# A nanobody interface on a DUF5666 domain-containing protein

## The starting design

The starting design is a 115-residue nanobody that sits against the strands and adjoining loops of its target, a DUF5666 domain-containing protein from unclassified Candidatus Omnitrophota.

Starting nanobody: QVQLVESGGGLVQAGGSLRLSCAASGFTSSVHLMAWYRQAPGKEREWVAAISIQWGYTKYADSVKGRFTISRDNAKNTVYLQMNSLKPEDTAVYYCYVDLRKEYWGQGTQVTVSA

Target, possibly one domain of the full protein: MERISNVSVLGVDLTQSKLTVWRKKHDSGRIIDVLTTFFVVKNTQIKDMHSNTLYLTSIKPKDRVTVDFVKEKDGRFIASNVVMVAKLHGRR

All structures and changes in binding come from computation, not measurement. Numbering is sequential along each chain and follows no antibody scheme.

The binder's CDR1 meets target Leu10, Asp13 and Thr20, while CDR2 covers target Leu10, Trp22, Pro61 and Lys62. CDR3 reaches target Gln16 and Lys18. In the framework, binder Trp47 rests on target Trp22, Asp33 and Leu35, and binder Asp62 pairs with target Lys24. Each trial mutates the best binder so far, called the reference, and is compared with it.

## CDR2 and the flanking loops

Trial 1 changes Leu33 to Phe, Lys59 to Met, Asp99 to Tyr and Leu100 to Asn. Originally, Leu33 touches target Leu10 and Thr20, Lys59 touches target Trp22, and Asp99 and Leu100 hold target Lys18 by a salt bridge and a backbone hydrogen bond, respectively. Modelled with the target, the variant is seemingly a weaker binder. It has no reliable placement, and no single mutation can be blamed.

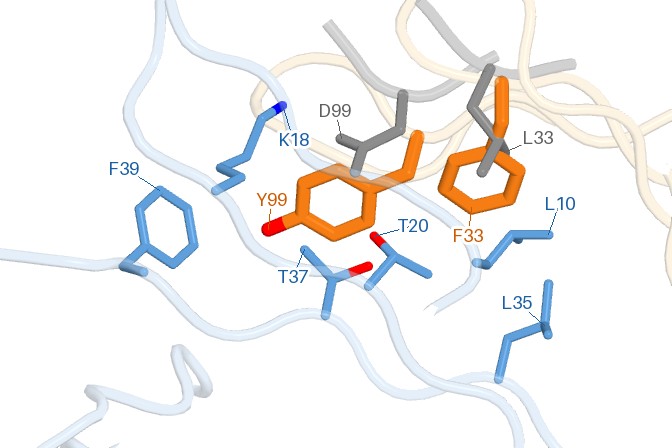
Asp99 to Tyr and Leu33 to Phe near target Leu10, Lys18 and Thr20, with old side chains gray, new ones orange and target residues blue. Each close-up shows one of several predicted models, with close polar atoms joined by dashes; a bond that most other predictions lack is treated as absent in the text.

Trial 2 changes Tyr57 to Val, removing a ring that lies against target Leu10, Pro61 and Lys62. The predicted outcome against the reference is a loss of binding. The complex is too uncertain to read, but valine may give up the ring's contacts without supplying a replacement.

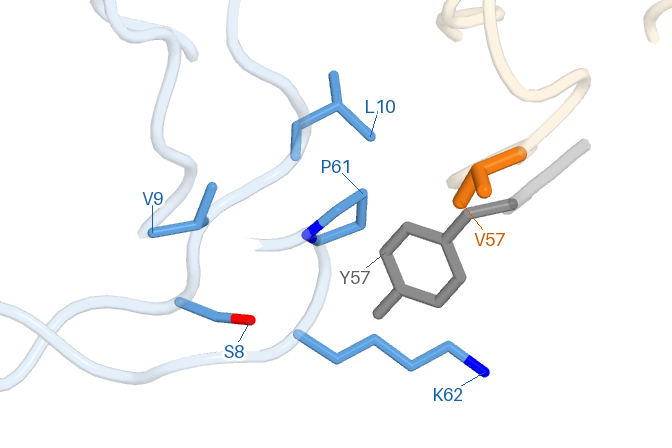
Tyr57 to Val beside target Leu10, Pro61 and Lys62.

Trial 3 changes the same Tyr57 to Ser, with Leu100 to Ser and Arg101 to Lys, where the old residues contact target Lys18 and Gln16, respectively. Predicted binding improves, and the variant becomes the reference. Ser57 hydrogen-bonds to the backbone of target Leu10 and still touches target Pro61. Binder Ser30, Ser100 and Lys101 gain hydrogen bonds to target Gln16, although binder His32 loses one to target Asp13. The hydroxyl of Ser57 may supply what valine could not, but its contribution is not isolated.

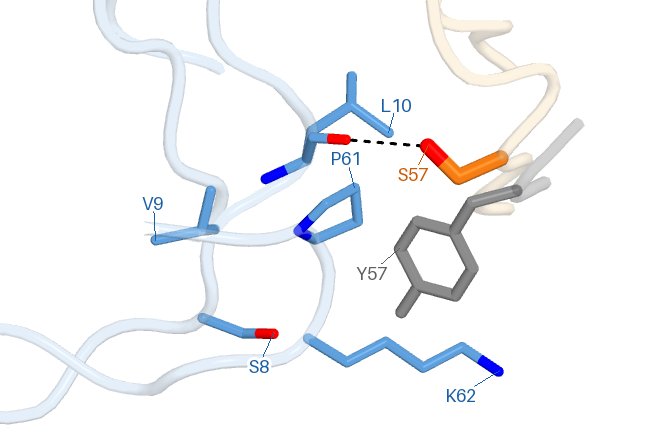
Tyr57 to Ser beside target Leu10, Pro61 and Lys62.

Trial 4 changes Gln54 to Lys and Lys59 to Ile. In the reference, Gln54 hydrogen-bonds to target Asp13 and Lys59 leans on target Trp22. The nanobody is now predicted to bind less readily. Yet Lys54 forms a salt bridge with target Asp13 and a hydrogen bond to target Thr15, and Ile59 touches target Leu10 as well as Trp22. These contacts do not explain the decline.

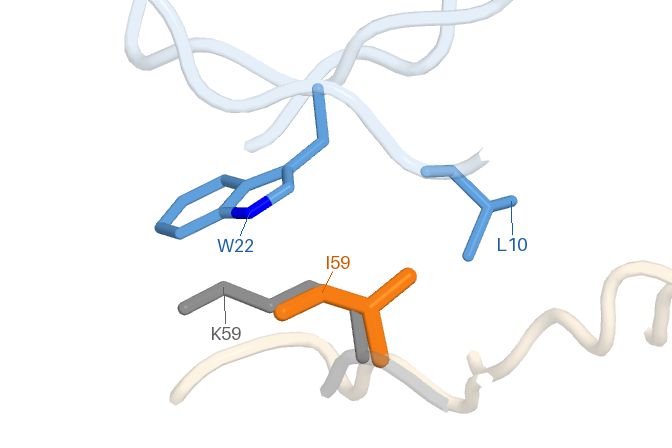
Lys59 to Ile with target Leu10 and Trp22.

Trial 5 changes Ser52 to Thr and Lys59 to Ala. Ser52 only grazes target Leu10 and Gly11, and Lys59 lies on target Trp22. Here the pair raises predicted binding and is carried forward. Thr52 settles against target Leu10, Ala59 retains the contact with target Trp22, and binder Glu44 no longer sits near the similarly charged target Asp27. Threonine's extra methyl may improve the hydrophobic fit while a short side chain suffices at 59, though the two effects cannot be separated.

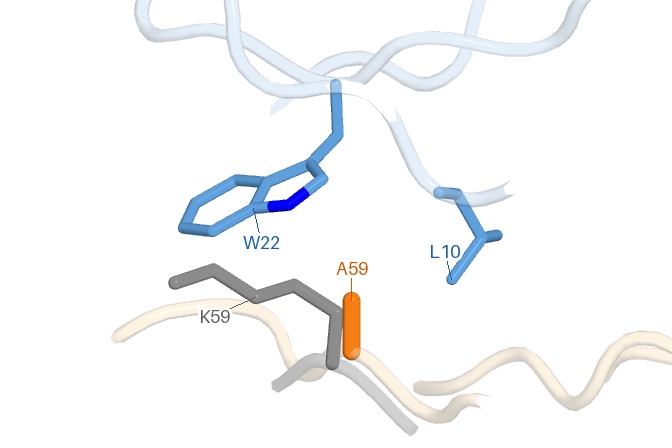
Lys59 to Ala with target Leu10 and Trp22.

Trial 6 changes Thr58 to Lys, at a position in marginal contact with target Leu10. Given this mutation, binding is expected to be essentially unaltered, and the reference stays. Lys58 is just as peripheral, which probably explains the tolerance. Binder Glu44 again approaches target Asp27, at no evident cost.

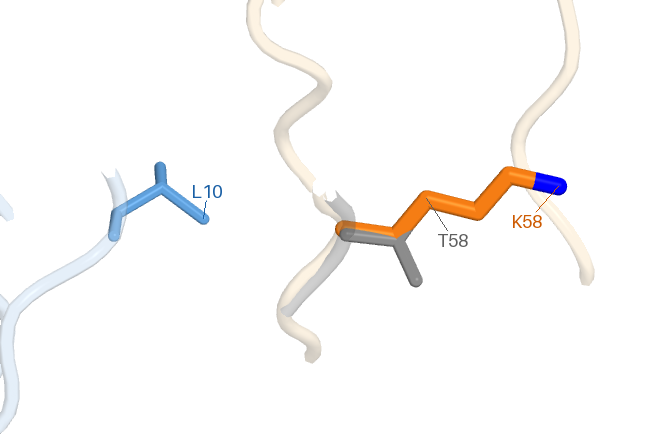
Thr58 to Lys near target Leu10.

## CDR1 and CDR2 over the target strands

Trial 7 changes Ala50 to Met, replacing a methyl group that rests on target Leu35. In the modelled complex, the variant appears to be a much weaker binder. No dependable pose emerges. The likely reason is that the space against the target strand cannot take a long side chain, even a hydrophobic one.

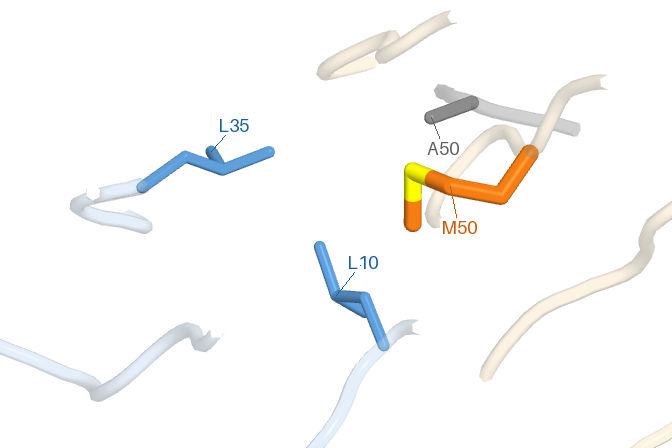
Ala50 to Met near target Leu10 and Leu35.

Trial 8 changes His32 to Phe, Ala50 to Tyr and Gln54 to Tyr. His32 touches target Val12, Asp13 and Lys18 and hydrogen-bonds to target Thr20, Ala50 meets target Leu35, and Gln54 skims target residues 12 to 14. The computed outcome is a large loss of binding, with the pose unresolved. Crowding at 50 would agree with trial 7, but the other mutations may contribute.

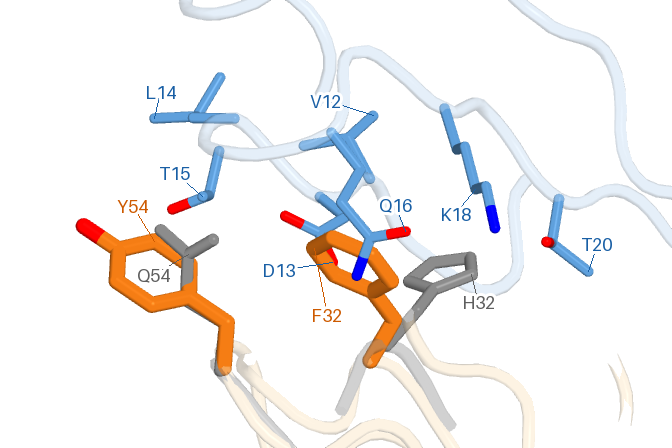
His32 to Phe and Gln54 to Tyr, laid onto the earlier design's pose, near target Val12, Asp13, Lys18 and Thr20.

Trial 9 changes Leu33 to Tyr, where leucine lies against target Thr20. Relative to the reference, predicted binding deteriorates sharply. Tyr33 touches target Leu10 and hydrogen-bonds to the backbone of target Val9, but the nanobody shifts. Binder Trp47 loses its contact with target Trp22, and binder Ser30 loses a hydrogen bond to target Gln16. The ring seems to fit only by displacing other parts of the interface.

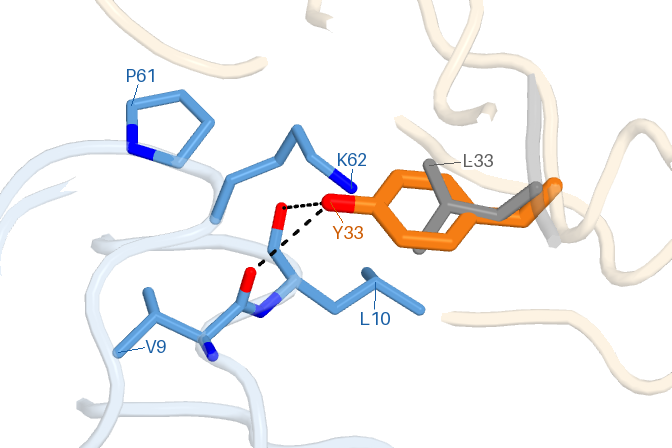
Leu33 to Tyr, with the old binder laid onto the new pose, near target Val9, Leu10 and Pro61.

Trial 10 changes Val31 to Leu, Ala50 to His, Thr52 to Asn and Asp99 to Glu. Val31 brushes target Asp13, and the others contact target Leu35, Leu10 and Lys18, respectively. The nanobody is now predicted to bind far less readily and cannot be placed with confidence. Enlarging residue 50 is again a plausible cause, though not an isolated one.

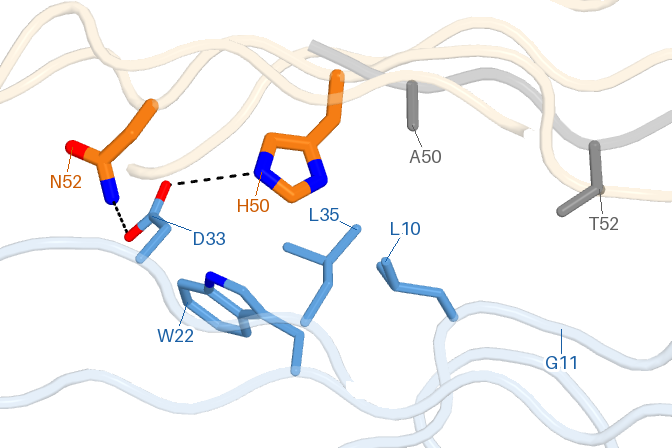
Ala50 to His and Thr52 to Asn near target Leu10, Trp22 and Leu35.

Trial 11 changes His32 to Tyr. The histidine lies against target Val12, Asp13 and Lys18 and hydrogen-bonds to target Thr20. Here the mutation greatly raises predicted binding and enters the reference. Tyr32 keeps those contacts, extends over target Gly11 and Thr20, and hydrogen-bonds to the backbone of both. Its longer ring probably carries the hydroxyl, which can both donate and accept a hydrogen bond, within reach of the two strands. This apparently outweighs the loss of the bonds between binder Ser30 and target Gln16.

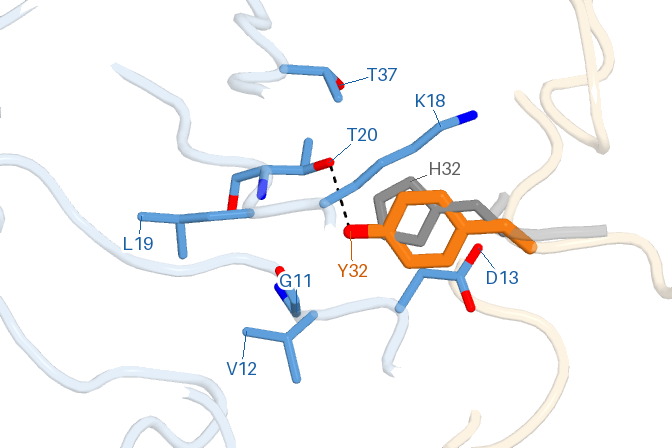
His32 to Tyr among target Gly11, Val12, Asp13, Lys18 and Thr20.

## The three loops around target Leu10 and Lys18

Trial 12 changes Trp55 to Ile, Ser57 to Ile, Asp99 to Tyr and Lys101 to Ile. Trp55 and Ser57 touch target Pro61, Ser57 bonds to the backbone of target Leu10, Asp99 pairs with target Lys18, and Lys101 grazes target Gln16 and Lys18. Given these mutations, binding is expected to be greatly diminished. No trustworthy pose is found, but losing both the Ser57 hydroxyl and the Asp99 charge could account for the result.

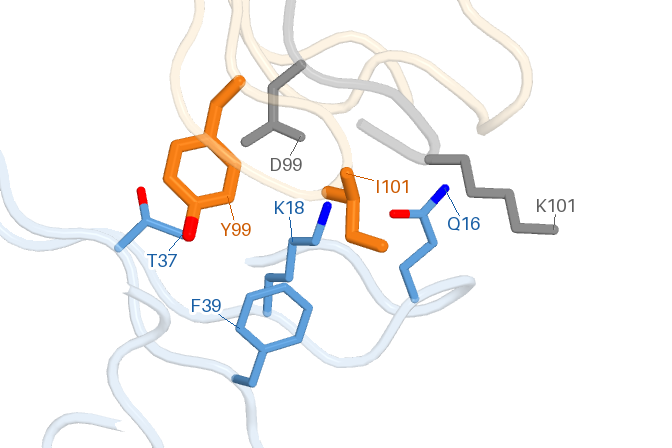
Asp99 to Tyr and Lys101 to Ile near target Gln16 and Lys18.

Trial 13 changes Thr52 to Ile and Ser100 to Gly. Thr52 rests on target Leu10, and Ser100 makes a backbone hydrogen bond to target Lys18. The modelled variant is seemingly no different as a binder and is not kept. Ile52 touches target Leu10 and Gly11, and Gly100 preserves the backbone bond. Isoleucine shares threonine's branched shape, and a backbone bond needs no side chain, which may explain the tolerance.

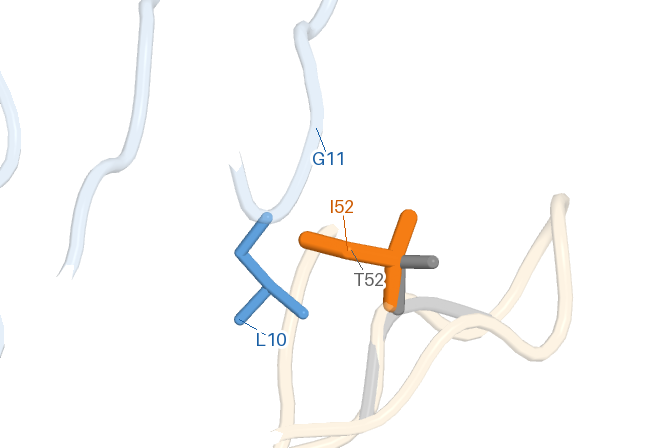
Thr52 to Ile beside target Leu10 and Gly11.

Trial 14 changes Tyr32 to Ile and Thr52 to Ala. Tyr32 bridges target Gly11 and Thr20, and Thr52 contacts target Leu10. Against the reference, the predicted outcome is a loss of binding. Ala52 still reaches target Leu10, while Ile32 touches target Asp13, Gln16 and Lys18 without tyrosine's hydrogen bonds. The missing bridge is the likelier cause, although the smaller residue at 52 may also matter.

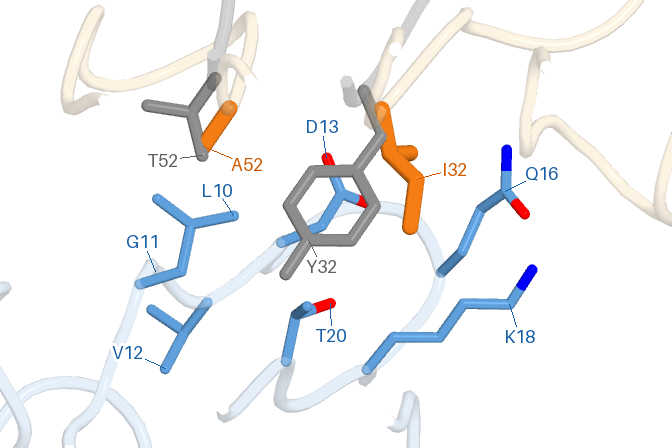
Tyr32 to Ile and Thr52 to Ala near target Leu10, Gly11, Asp13 and Thr20.

Trial 15 changes Ser30 to Pro, Val31 to Ile, Gly56 to Asn and Lys102 to Gly. Ser30 brushes target Thr15, and the others have no persistent contact with the target. Predicted binding improves, and all four mutations join the reference. Gly102 lightly touches target Lys18, while the other three make no lasting contact. The contacts do not account for the gain, and an effect on loop shape is only a conjecture.

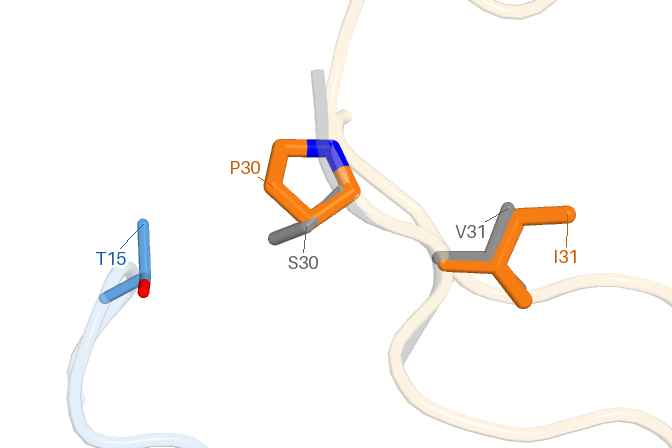
Ser30 to Pro and Val31 to Ile near target Thr15.

Trial 16 changes Tyr32 to Asn, Ala59 to Thr, Asp99 to Tyr and Gly102 to Asp. Tyr32 bonds to target Gly11 and Thr20, Ala59 meets target Trp22, and Asp99 pairs with target Lys18, which Gly102 skims. The nanobody is now expected to bind far less readily, and its position is uncertain. Removing the ring at 32 together with the salt bridge is a plausible explanation.

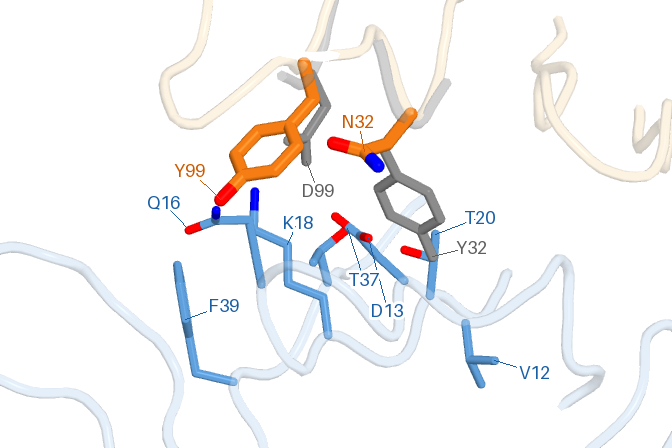
Tyr32 to Asn and Asp99 to Tyr, laid onto the earlier design's pose, near target Asp13, Lys18 and Thr20.

Trial 17 changes Thr52 to Leu, Asp99 to Lys and Lys101 to Tyr. Thr52 lies on target Leu10, Asp99 pairs with target Lys18, and Lys101 just reaches target Gln16. Here the combination steeply lowers predicted binding and leaves no credible pose. Lys99 would put a positive charge near target Lys18, so repulsion may contribute alongside the other two mutations.

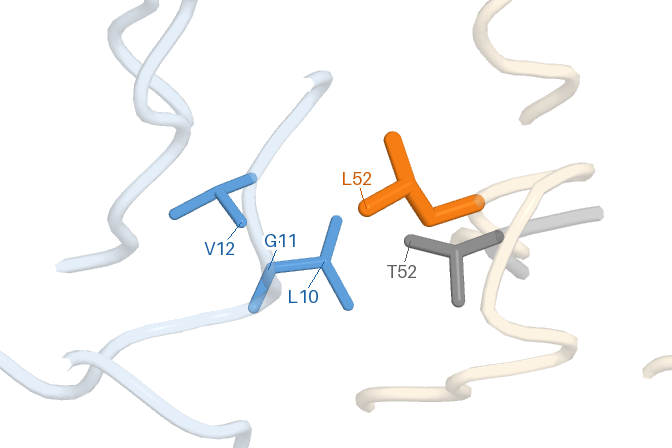
Thr52 to Leu near target Leu10, Gly11 and Val12.

Trial 18 changes Leu33 to Val and Lys101 to Arg. Leu33 contacts target Thr20, and Lys101 grazes target Gln16. Given this pair, expected binding is about the same, and the reference is retained. Val33 touches target Leu10 instead, and Arg101 lies more fully against target Gln16. Both mutations preserve side-chain character, which probably accounts for the tolerance.

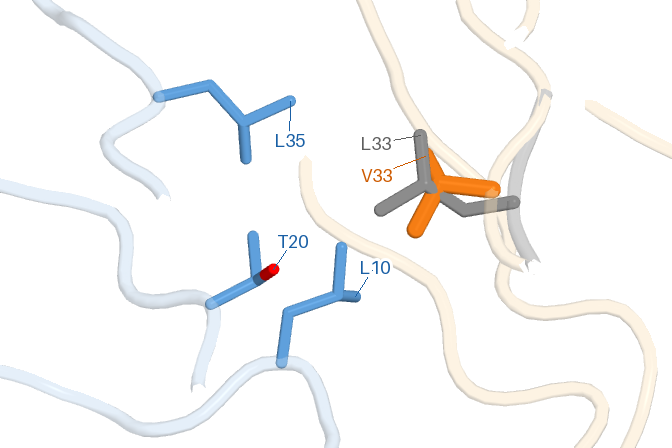
Leu33 to Val among target Leu10, Thr20 and Leu35.

Trial 19 changes Tyr32 to Phe, Ser57 to Thr, Ala59 to Val and Ser100 to Thr. Tyr32 hydrogen-bonds to target Gly11 and Thr20, Ser57 to target Leu10 and Ser100 to target Lys18, while Ala59 touches target Trp22. The modelled variant appears to be a much weaker binder. Phe32 and Thr57 keep most of the packing but lose the hydrogen bonds, whereas Thr100 keeps its backbone bond. Val59 adds a contact with target Leu10, and binder Ala50 loses its contact with target Leu35. The missing hydrogen bonds probably matter, though no mutation is tested alone.

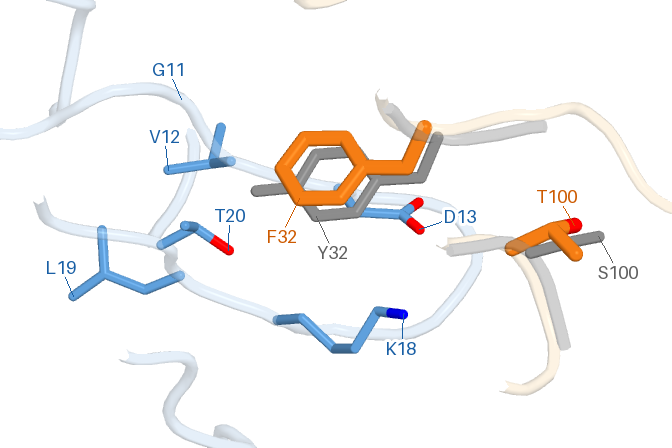
Tyr32 to Phe and Ser100 to Thr near target Gly11, Lys18 and Thr20.

## The interface as a whole

The best design is the variant from trial 15, predicted to bind far better than the start. It carries Pro30, Ile31 and Tyr32 in CDR1; Thr52, Asn56, Ser57 and Ala59 in CDR2; and Ser100, Lys101 and Gly102 in CDR3.

Final nanobody: QVQLVESGGGLVQAGGSLRLSCAASGFTSPIYLMAWYRQAPGKEREWVAAITIQWNSTAYADSVKGRFTISRDNAKNTVYLQMNSLKPEDTAVYYCYVDSKGEYWGQGTQVTVSA

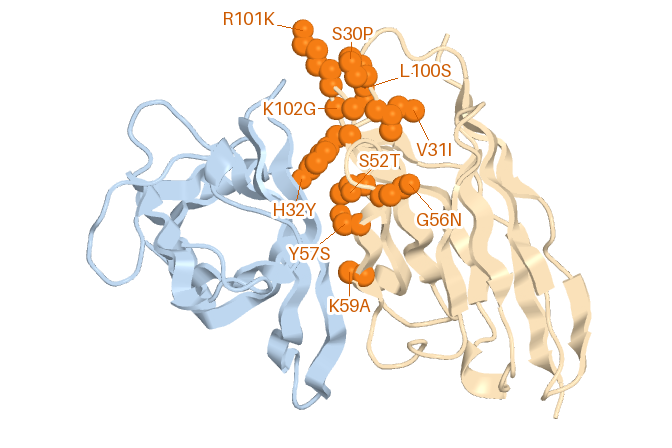
The final complex, with the target pale blue, the binder pale orange and side chains that differ from the start as orange spheres.

The predictions favor a binder that hydrogen-bonds to the target's strand backbone while fitting closely against its side chains. The clearest preference is for tyrosine at binder position 32, bridging target Gly11 and Thr20. Serine at 57, bonded to the backbone of target Leu10, and aspartate at 99, paired with target Lys18, also appear favored, though only on the evidence of combined mutations. Binder Trp47, Trp55 and Asp62 supply further contacts, including target Trp22, Pro61 and Lys24, respectively, but are never varied.

Over target Leu10, Trp22 and Leu35, the predictions favor modest side chains on the binder: alanine at 50 and probably 59, threonine or isoleucine at 52, and leucine or valine at 33. Binder positions 58, 100 and 101 tolerate some variation. The predictions argue against bulk at 50, an aromatic ring at 33, and combinations that remove the charge at 99 or the hydrogen bonds at 32 and 57.